# Mutations in a minibinder against probable N-acetyltransferase 14

This site on probable N-acetyltransferase 14 from Chloroflexota posed a mixed chemical problem. A strand and a neighbouring helix presented backbone groups and nonpolar side chains amid several arginines, so a binder had to cover hydrophobic surface while accommodating the charges around it. All structures and outcomes here came from computational prediction and assessment of the interface, rather than from measurement.

Target sequence: MDAPAYAIRPFRPADQSAARDLILAGLAERWGALDPSLNRDLDDIWRHYVAGGGAFLVVERAGEIVGTGGLSVEAPGVSRIERVSVARAHRRRGLARAISQALVAEARRRGDTAVVVETTASWRSAVALYRACGFTPEGERDGDLHMRLALD

Starting binder, 71 residues: LRLLAAYRKLGDIHLDFEHKGEPIKIIFMRAPDGYVALILYEPENFQVYTDEDFEELFKQAMGFVLRYAAQ

Modelled complex:
Amino acid sequence: MDAPAYAIRPFRPADQSAARDLILAGLAERWGALDPSLNRDLDDIWRHYVAGGGAFLVVERAGEIVGTGGLSVEAPGVSRIERVSVARAHRRRGLARAISQALVAEARRRGDTAVVVETTASWRSAVALYRACGFTPEGERDGDLHMRLALD
Amino acid sequence: LRLLAAYRKLGDIHLDFEHKGEPIKIIFMRAPDGYVALILYEPENFQVYTDEDFEELFKQAMGFVLRYAAQ
């Protein structure tokens, strides 16, 4: 029996609805009702991330999008990881770690000197994931832990 | 295909290769339900394998790299 085959690839405009729905479903599990004004980057992922000078990756299996991860420009030479999400049925297999490492690799390819991420400080699994990728805390603001990875 | 380095970093296993002047990298990572391998090849290409059994994962990831290099 072959192991599950997953692919990480760049976002395409045709992925828009599936990627947005996956991210919003994950947020709804955590928060219940969602505020549309806080998720406007998801109205047009290509425009916000790809055309904005960043990147957006999807995880695909058997034609279905089961994971996401975005990289936006924070400042010259500094990128920000955003919107890392894995569909519920595919969690616990390391896909979020793989997506995050792929985003770090993309930032390095672009010549960035650092990557930053913010995650809810009380979400221990998310904090542990970024620590395992080499991110270190810089501070906590409004319940969000700010973390940074210096790139060589 | 030439292996340049094999090392541990933050609990992960990194294999760095070179093929025709281009880097290829495998990162093996733990997951709650097993293991995951991320393969970085060419500047923008990724391949991912997951498996509950590390030996099977290693075979899948190395198999991919060897097949890619044989092209």
């Amino acid at each position: 029996m072959d192991a599950p085959a997953y692919a990480i690839r760049p976002f395409r405009p045709a992925d828009q609805s599936a990627a947005r729905d996956l991210i919003l479903a994950g947020l709804a599990e955590r928060w219940g009702a969602l505020d549309p004004s806080l998720n406007r980057d998801l109205d047009d992922i290509w425009r916000h991330y790809v055309a904005g000078g960043g990147a957006f990756l999807v995880v695909e299996r058997a034609g279905e999008i089961v994971g996401t991860g975005g990289l936006s420009v924070e400042a010259p030479g500094v990128s920000r990881i955003e919107r890392v999400s894995v569909a519920r049925a595919h969690r616990r297999r390391g896909l979020a770690r793989a997506i995050s490492q792929a985003l770090v690799a993309e930032a390095r390819r672009r010549g960035d000197t650092a990557v930053v991420v913010e995650t809810t400080a009380s979400w221990r699994s998310a904090v542990a994931l970024y620590r395992a990728c080499g991110f270190t805390p810089e501070g906590e603001r409004d319940g969000d832990l700010h973390m940074r990875l210096a790139l060589d | 295909l030439r292996l340049l380095a094999a090392y541990r970093k933050l609990g992960d296993i990194h294999l760095d290769f070179e093929h025709k002047g281009e880097p290829i990298k495998i990162i093996f990572m733990r997951a709650p339900d097993g293991y995951v391998a991320l393969i970085l090849y060419e500047p923008e290409n990724f391949q991912v394998y997951t498996d509950e059994d590390f030996e099977e994962l290693f075979k899948q990831a190395m198999g991919f790299v060897l097949r890619y290099a044989a092209q």

Each variant was made from the running best, initially the starting binder, and compared with it. All mutations were in the binder.

## 1. p.Leu38Val

Leu38, on the binder's fourth strand, lay against target Gln101 and Ala102. The valine variant scored above the starting design and became the running best. Val38 met target Ala98, binder Ile27 and Met29 reached target Gln101, and binder Glu44 shifted its packing from target Arg109 to Pro10. The shorter side chain may have let the sheet settle differently in this background.

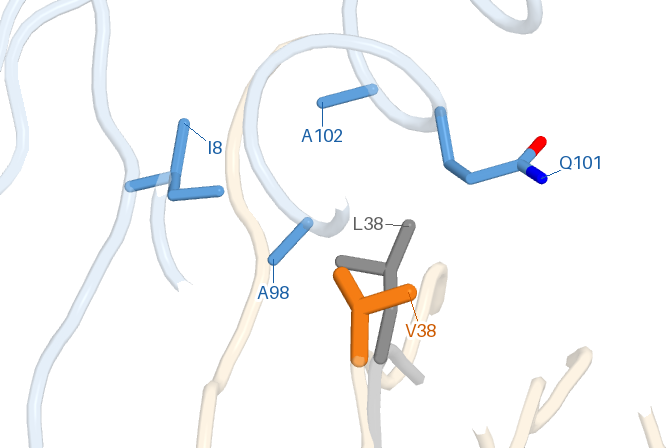
The p.Leu38Val site, with the old side chain gray, the new one orange, and target Ile8, Ala98, Gln101 and Ala102 blue. Each close-up shows one of several predicted models, with close polar atoms joined by dashes; a bond that most other predictions lack is treated as absent in the text.

## 2. p.Phe46Asp

Phe46, on the binder's fifth strand, paired its backbone with target Ile8 and packed against that residue and target Ala102. Aspartate scored far below the running best. The binder could no longer be placed reliably, probably because a small, charged group suited this hydrophobic surface poorly.

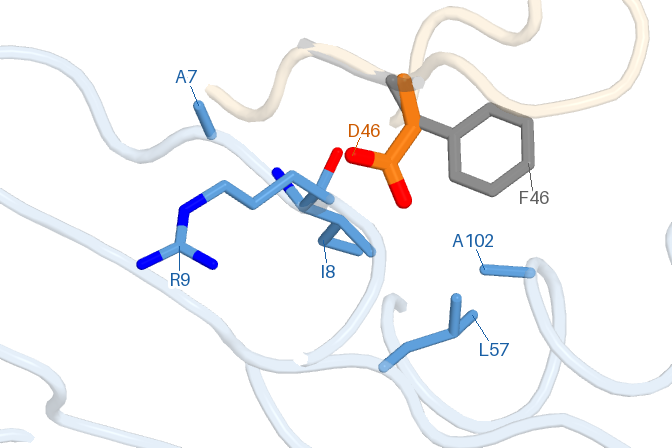
The p.Phe46Asp variant overlaid on the earlier pose, with target Ala7, Ile8, Arg9, Leu57 and Ala102.

## 3. p.Gln60Leu

Gln60, in the binder's helix, only grazed target Asp2 and Ala3. The variant scored about level with the running best and was not kept. Leucine rested on target Pro4, a contact perhaps too peripheral to matter.

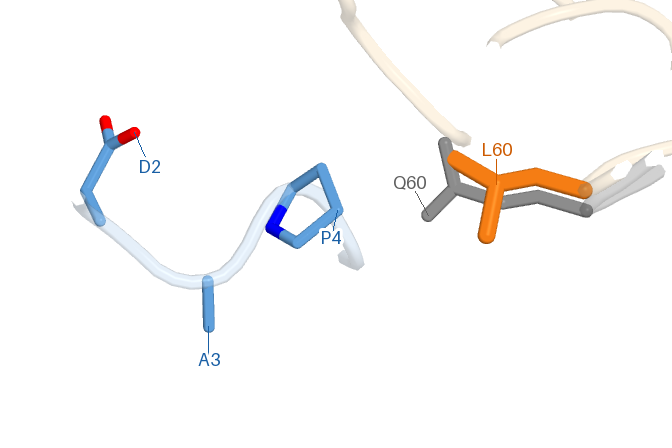
The p.Gln60Leu site beside target Asp2, Ala3 and Pro4.

## 4. p.Val48Ile

Binder Val48, on the fifth strand, sat among target Tyr6, Ile8 and Ala98, with its backbone hydrogen-bonded to that of the tyrosine. Isoleucine scored far below the running best. It lost target Tyr6 altogether, binder Phe46 lost its backbone bond to target Ile8, and binder Glu44 stopped packing on target Pro10 and Glu106. The extra methyl group probably pried the paired strands apart.

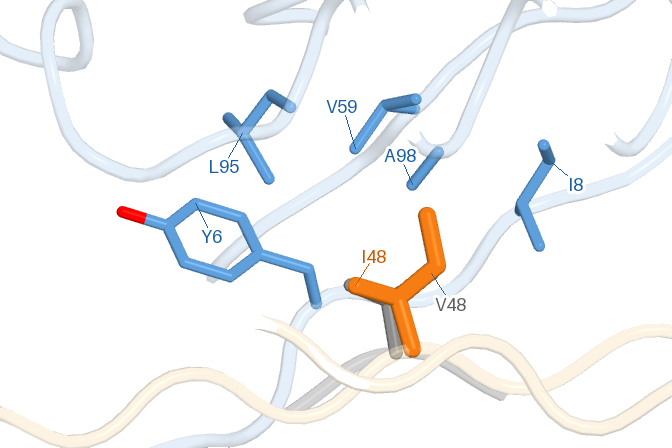
The p.Val48Ile site among target Tyr6, Ile8, Val59, Leu95 and Ala98.

## 5. p.Ala31Glu

Ala31, in a binder loop, rested against target Arg93. This variant scored far below the running best, and no dependable binding arrangement emerged. Although glutamate could complement the nearby arginines, there may have been too little room for it.

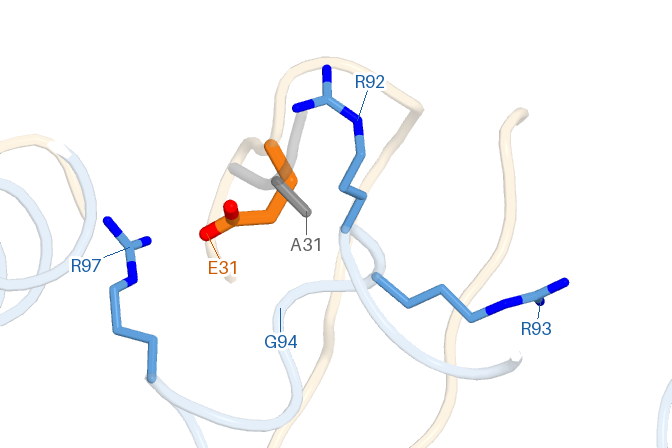
The p.Ala31Glu site with target Arg92, Arg93, Gly94 and Arg97.

## 6. p.Asn45Met

Asn45, on the binder's fifth strand, brushed target Ile8, Arg9 and Pro10. Methionine scored much the same as the running best, which stayed in place. It lay along target Arg9, and binder Phe46 reached target Ala105, but the added packing brought no evident benefit.

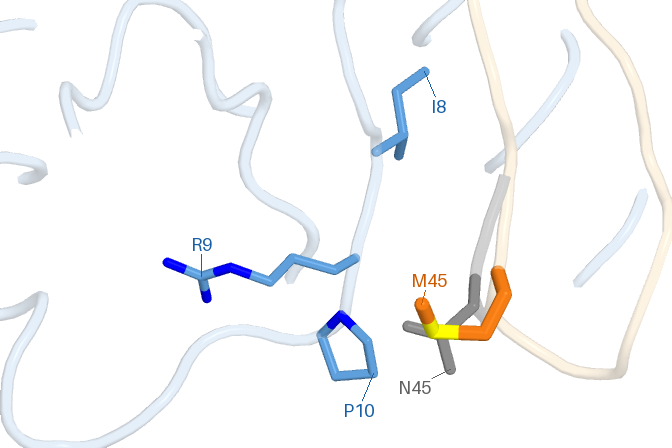
The p.Asn45Met site alongside target Ile8, Arg9 and Pro10.

## 7. p.Tyr35Glu

Tyr35, on the binder's fourth strand, made only marginal contact with target Arg93. With glutamate, the design scored far below the running best, and its position on the target became uncertain. So faint a contact did not explain the drop; the ring may instead have supported the binder's own fold.

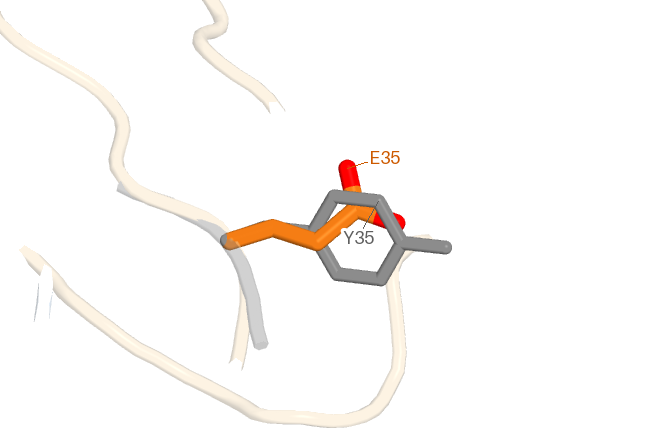
The p.Tyr35Glu variant overlaid on the earlier pose, with no target residue near enough to draw.

## 8. p.Glu44Met

Binder Glu44, in a loop, touched target Pro10 and Glu106, placing negative charges close together. Methionine scored above the running best and was carried forward. It kept those contacts and added target Ala55 and Leu57, while binder Thr50 gained a backbone hydrogen bond to target Pro4. Relief of repulsion and better hydrophobic coverage probably both contributed.

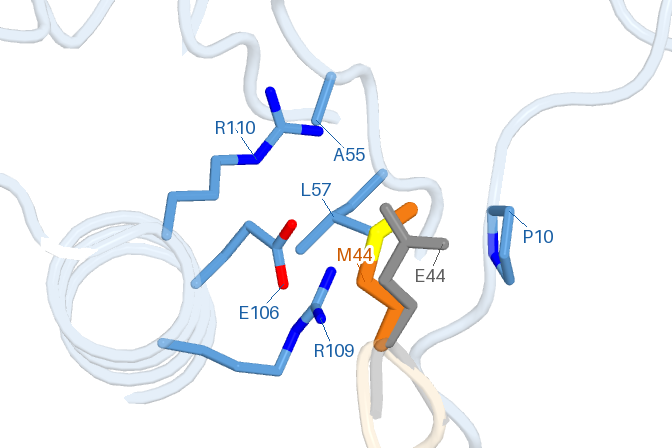
The p.Glu44Met site with target Pro10, Ala55, Leu57 and Glu106.

## 9. p.Pro32Asp and p.Met44Trp

In the binder's loops, Pro32 leaned on target Arg92, and Met44 covered target Pro10, Ala55, Leu57 and Glu106. The pair of mutations scored below the running best. Asp32 added a salt bridge and a backbone hydrogen bond to target Arg92, and Trp44 retained methionine's partners, but binder Thr50 lost its bond to target Pro4. Either tryptophan's bulk or the loss of proline's rigidity could have been responsible.

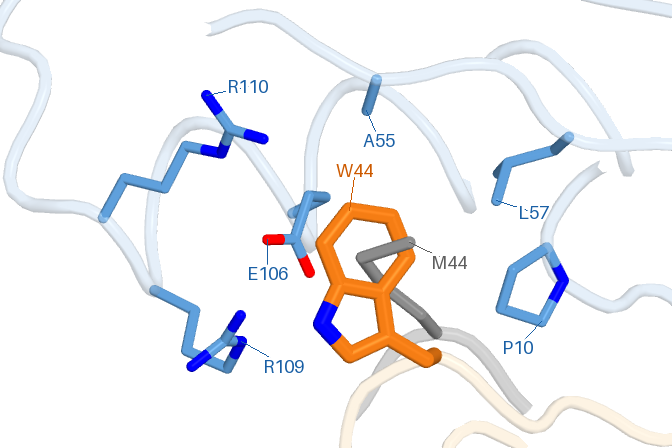
The p.Met44Trp site with target Pro10, Ala55, Leu57 and Glu106.

## 10. p.Lys9Arg and p.Tyr35Gln

Lys9, on the binder's first strand, sat near the similarly charged target Arg108, while binder Tyr35 skimmed target Arg93. Together the mutations scored far below the running best. Arg9 preserved the charge mismatch, Gln35 had no consistent partner on the target, and binder Thr50 lost its bond to target Pro4 and its packing on target Tyr6. Variant 7 made the loss of tyrosine the likelier cause, though neither mutation was isolated.

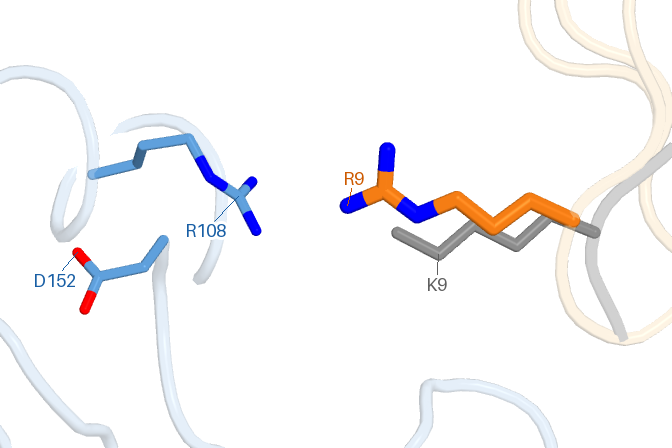
The p.Lys9Arg site near target Arg108 and Asp152.

## 11. p.Leu10Asn and p.Phe46Tyr

Leu10, in a binder loop, lightly touched target Arg131 through Gly134, and binder Phe46 engaged target Ile8 and Ala102. The variant scored on a par with the running best and was set aside. Asn10 remained peripheral, and Tyr46 reproduced phenylalanine's packing and backbone bond. Set against variant 2, this suggested that the aromatic ring was the useful feature.

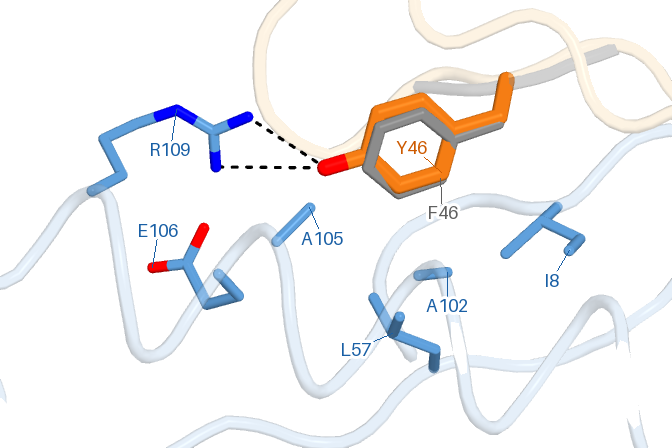
The p.Phe46Tyr site with target Ile8, Leu57, Ala102 and Ala105.

## 12. p.Gln60Lys

Binder Gln60 now had only a glancing contact with target Ala3. Lysine scored neither clearly above nor below the running best and was not retained. It packed against that alanine but formed no salt bridge with the adjacent target Asp2.

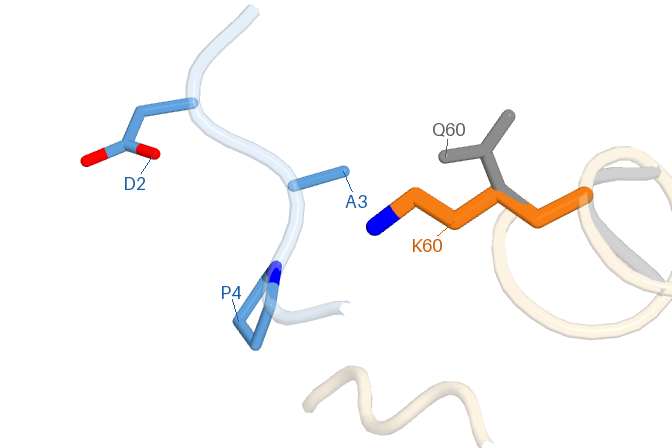
The p.Gln60Lys site beside target Asp2, Ala3 and Pro4.

## 13. p.Gln60Leu

Leucine again replaced binder Gln60, which grazed target Ala3, this time in the binder carrying Met44. The variant scored roughly even with the running best, which stood. Leu60 scarcely reached target Pro4, further suggesting that this helix position contributed little.

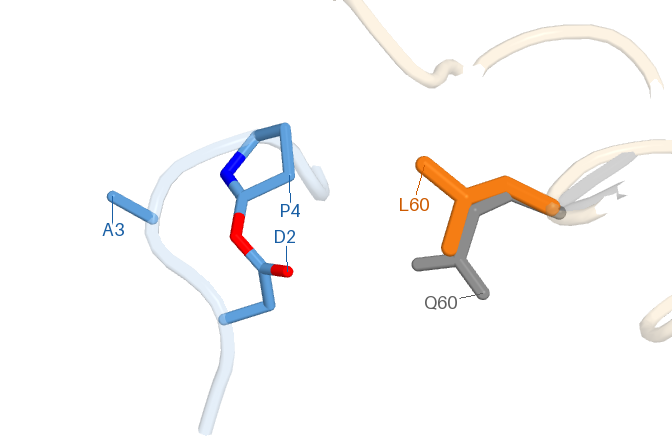
The p.Gln60Leu site with target Asp2, Ala3 and Pro4.

## 14. p.Thr50Phe

Thr50, on the binder's fifth strand, bonded to the backbone of target Pro4 and contacted target Tyr6 and Arg93. Phenylalanine scored about level with the running best and was not adopted. It kept the backbone bond and traded packing on target Tyr6 for Pro4, while binder Met29 reached target Ala98. The gains and losses may have cancelled.

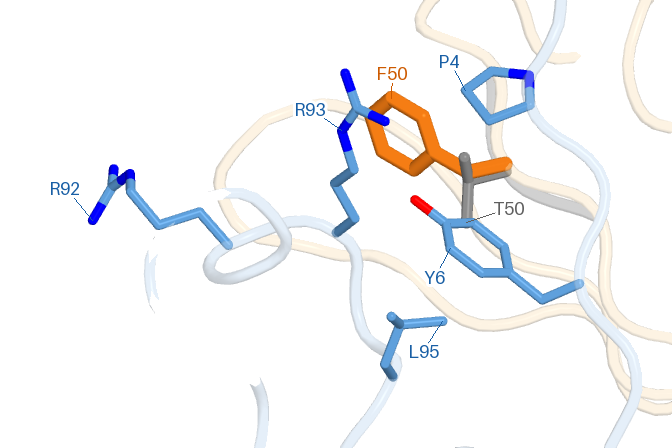
The p.Thr50Phe site among target Pro4, Tyr6, Arg92, Arg93 and Leu95.

## 15. p.Val38Leu and p.Asn45Arg

Binder Val38 rested on target Ala98, and binder Asn45 brushed target Ile8, Arg9 and Pro10. This combination, which restored the starting leucine, scored above the running best and replaced it. Leu38 spanned target Ala98, Gln101 and Ala102, while binder Ile27 and Met29 released that glutamine. Arg45 only grazed target Ile8.

Since valine had scored above leucine in variant 1, the preference at position 38 may have depended on its surroundings, which now included binder Met44. Alternatively, Arg45 may have helped in a way its contacts did not reveal. Neither mutation could be credited alone.

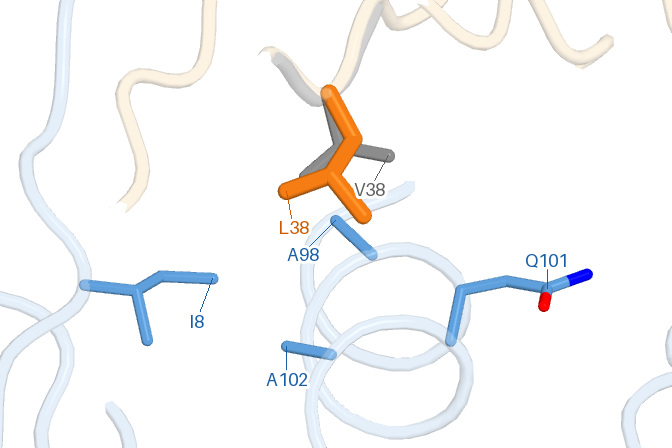
The p.Val38Leu site with target Ile8, Ala98, Gln101 and Ala102.

## 16. p.Gln47Lys

Gln47, on the binder's fifth strand, hydrogen-bonded to the backbone of target Tyr6. Lysine scored about the same as the running best and was not kept. It retained only faint contact with target Ala5 and Tyr6, and binder Thr50 lost its backbone bond to target Pro4. Those bonds appeared dispensable here, so the Thr50 bond alone was unlikely to explain earlier outcomes.

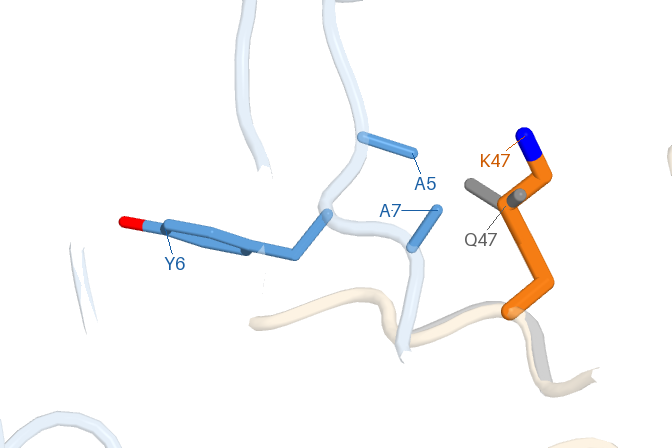
The p.Gln47Lys site alongside target Ala5, Tyr6 and Ala7.

## The final design and the target's preferences

Variant 15 was the best overall. It scored far above the start, from which it differed only by p.Glu44Met and p.Asn45Arg, and its interface was predicted with confidence.

Final sequence: LRLLAAYRKLGDIHLDFEHKGEPIKIIFMRAPDGYVALILYEPMRFQVYTDEDFEELFKQAMGFVLRYAAQ

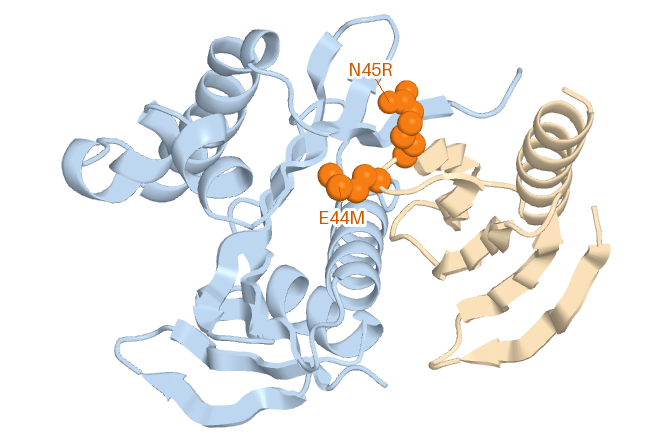
The final complex, with the target pale blue, the binder pale orange, and side chains that differ from the start as orange spheres.

The predictions favored a binder strand paired with the backbone of target Tyr6 and Ile8, carrying an aromatic ring at position 46 and valine at 48. At binder position 44, near target Pro10 and Glu106, they preferred flexible, nonpolar methionine to glutamate. Binder position 38 took valine or leucine against the target helix, while positions 47, 50 and 60 tolerated the replacements tried.

On the arginine-rich side, the favored design kept a small alanine at binder position 31 and tyrosine at 35. Binder Asp12 and Asp33 formed salt bridges with target Arg97 and Arg92, respectively, although neither was varied. In the binder, the predictions argued against acidic side chains at 31, 35, 44 and 46, against combining Asp32 with Trp44 or Arg9 with Gln35, and against even the small step from valine to isoleucine at 48.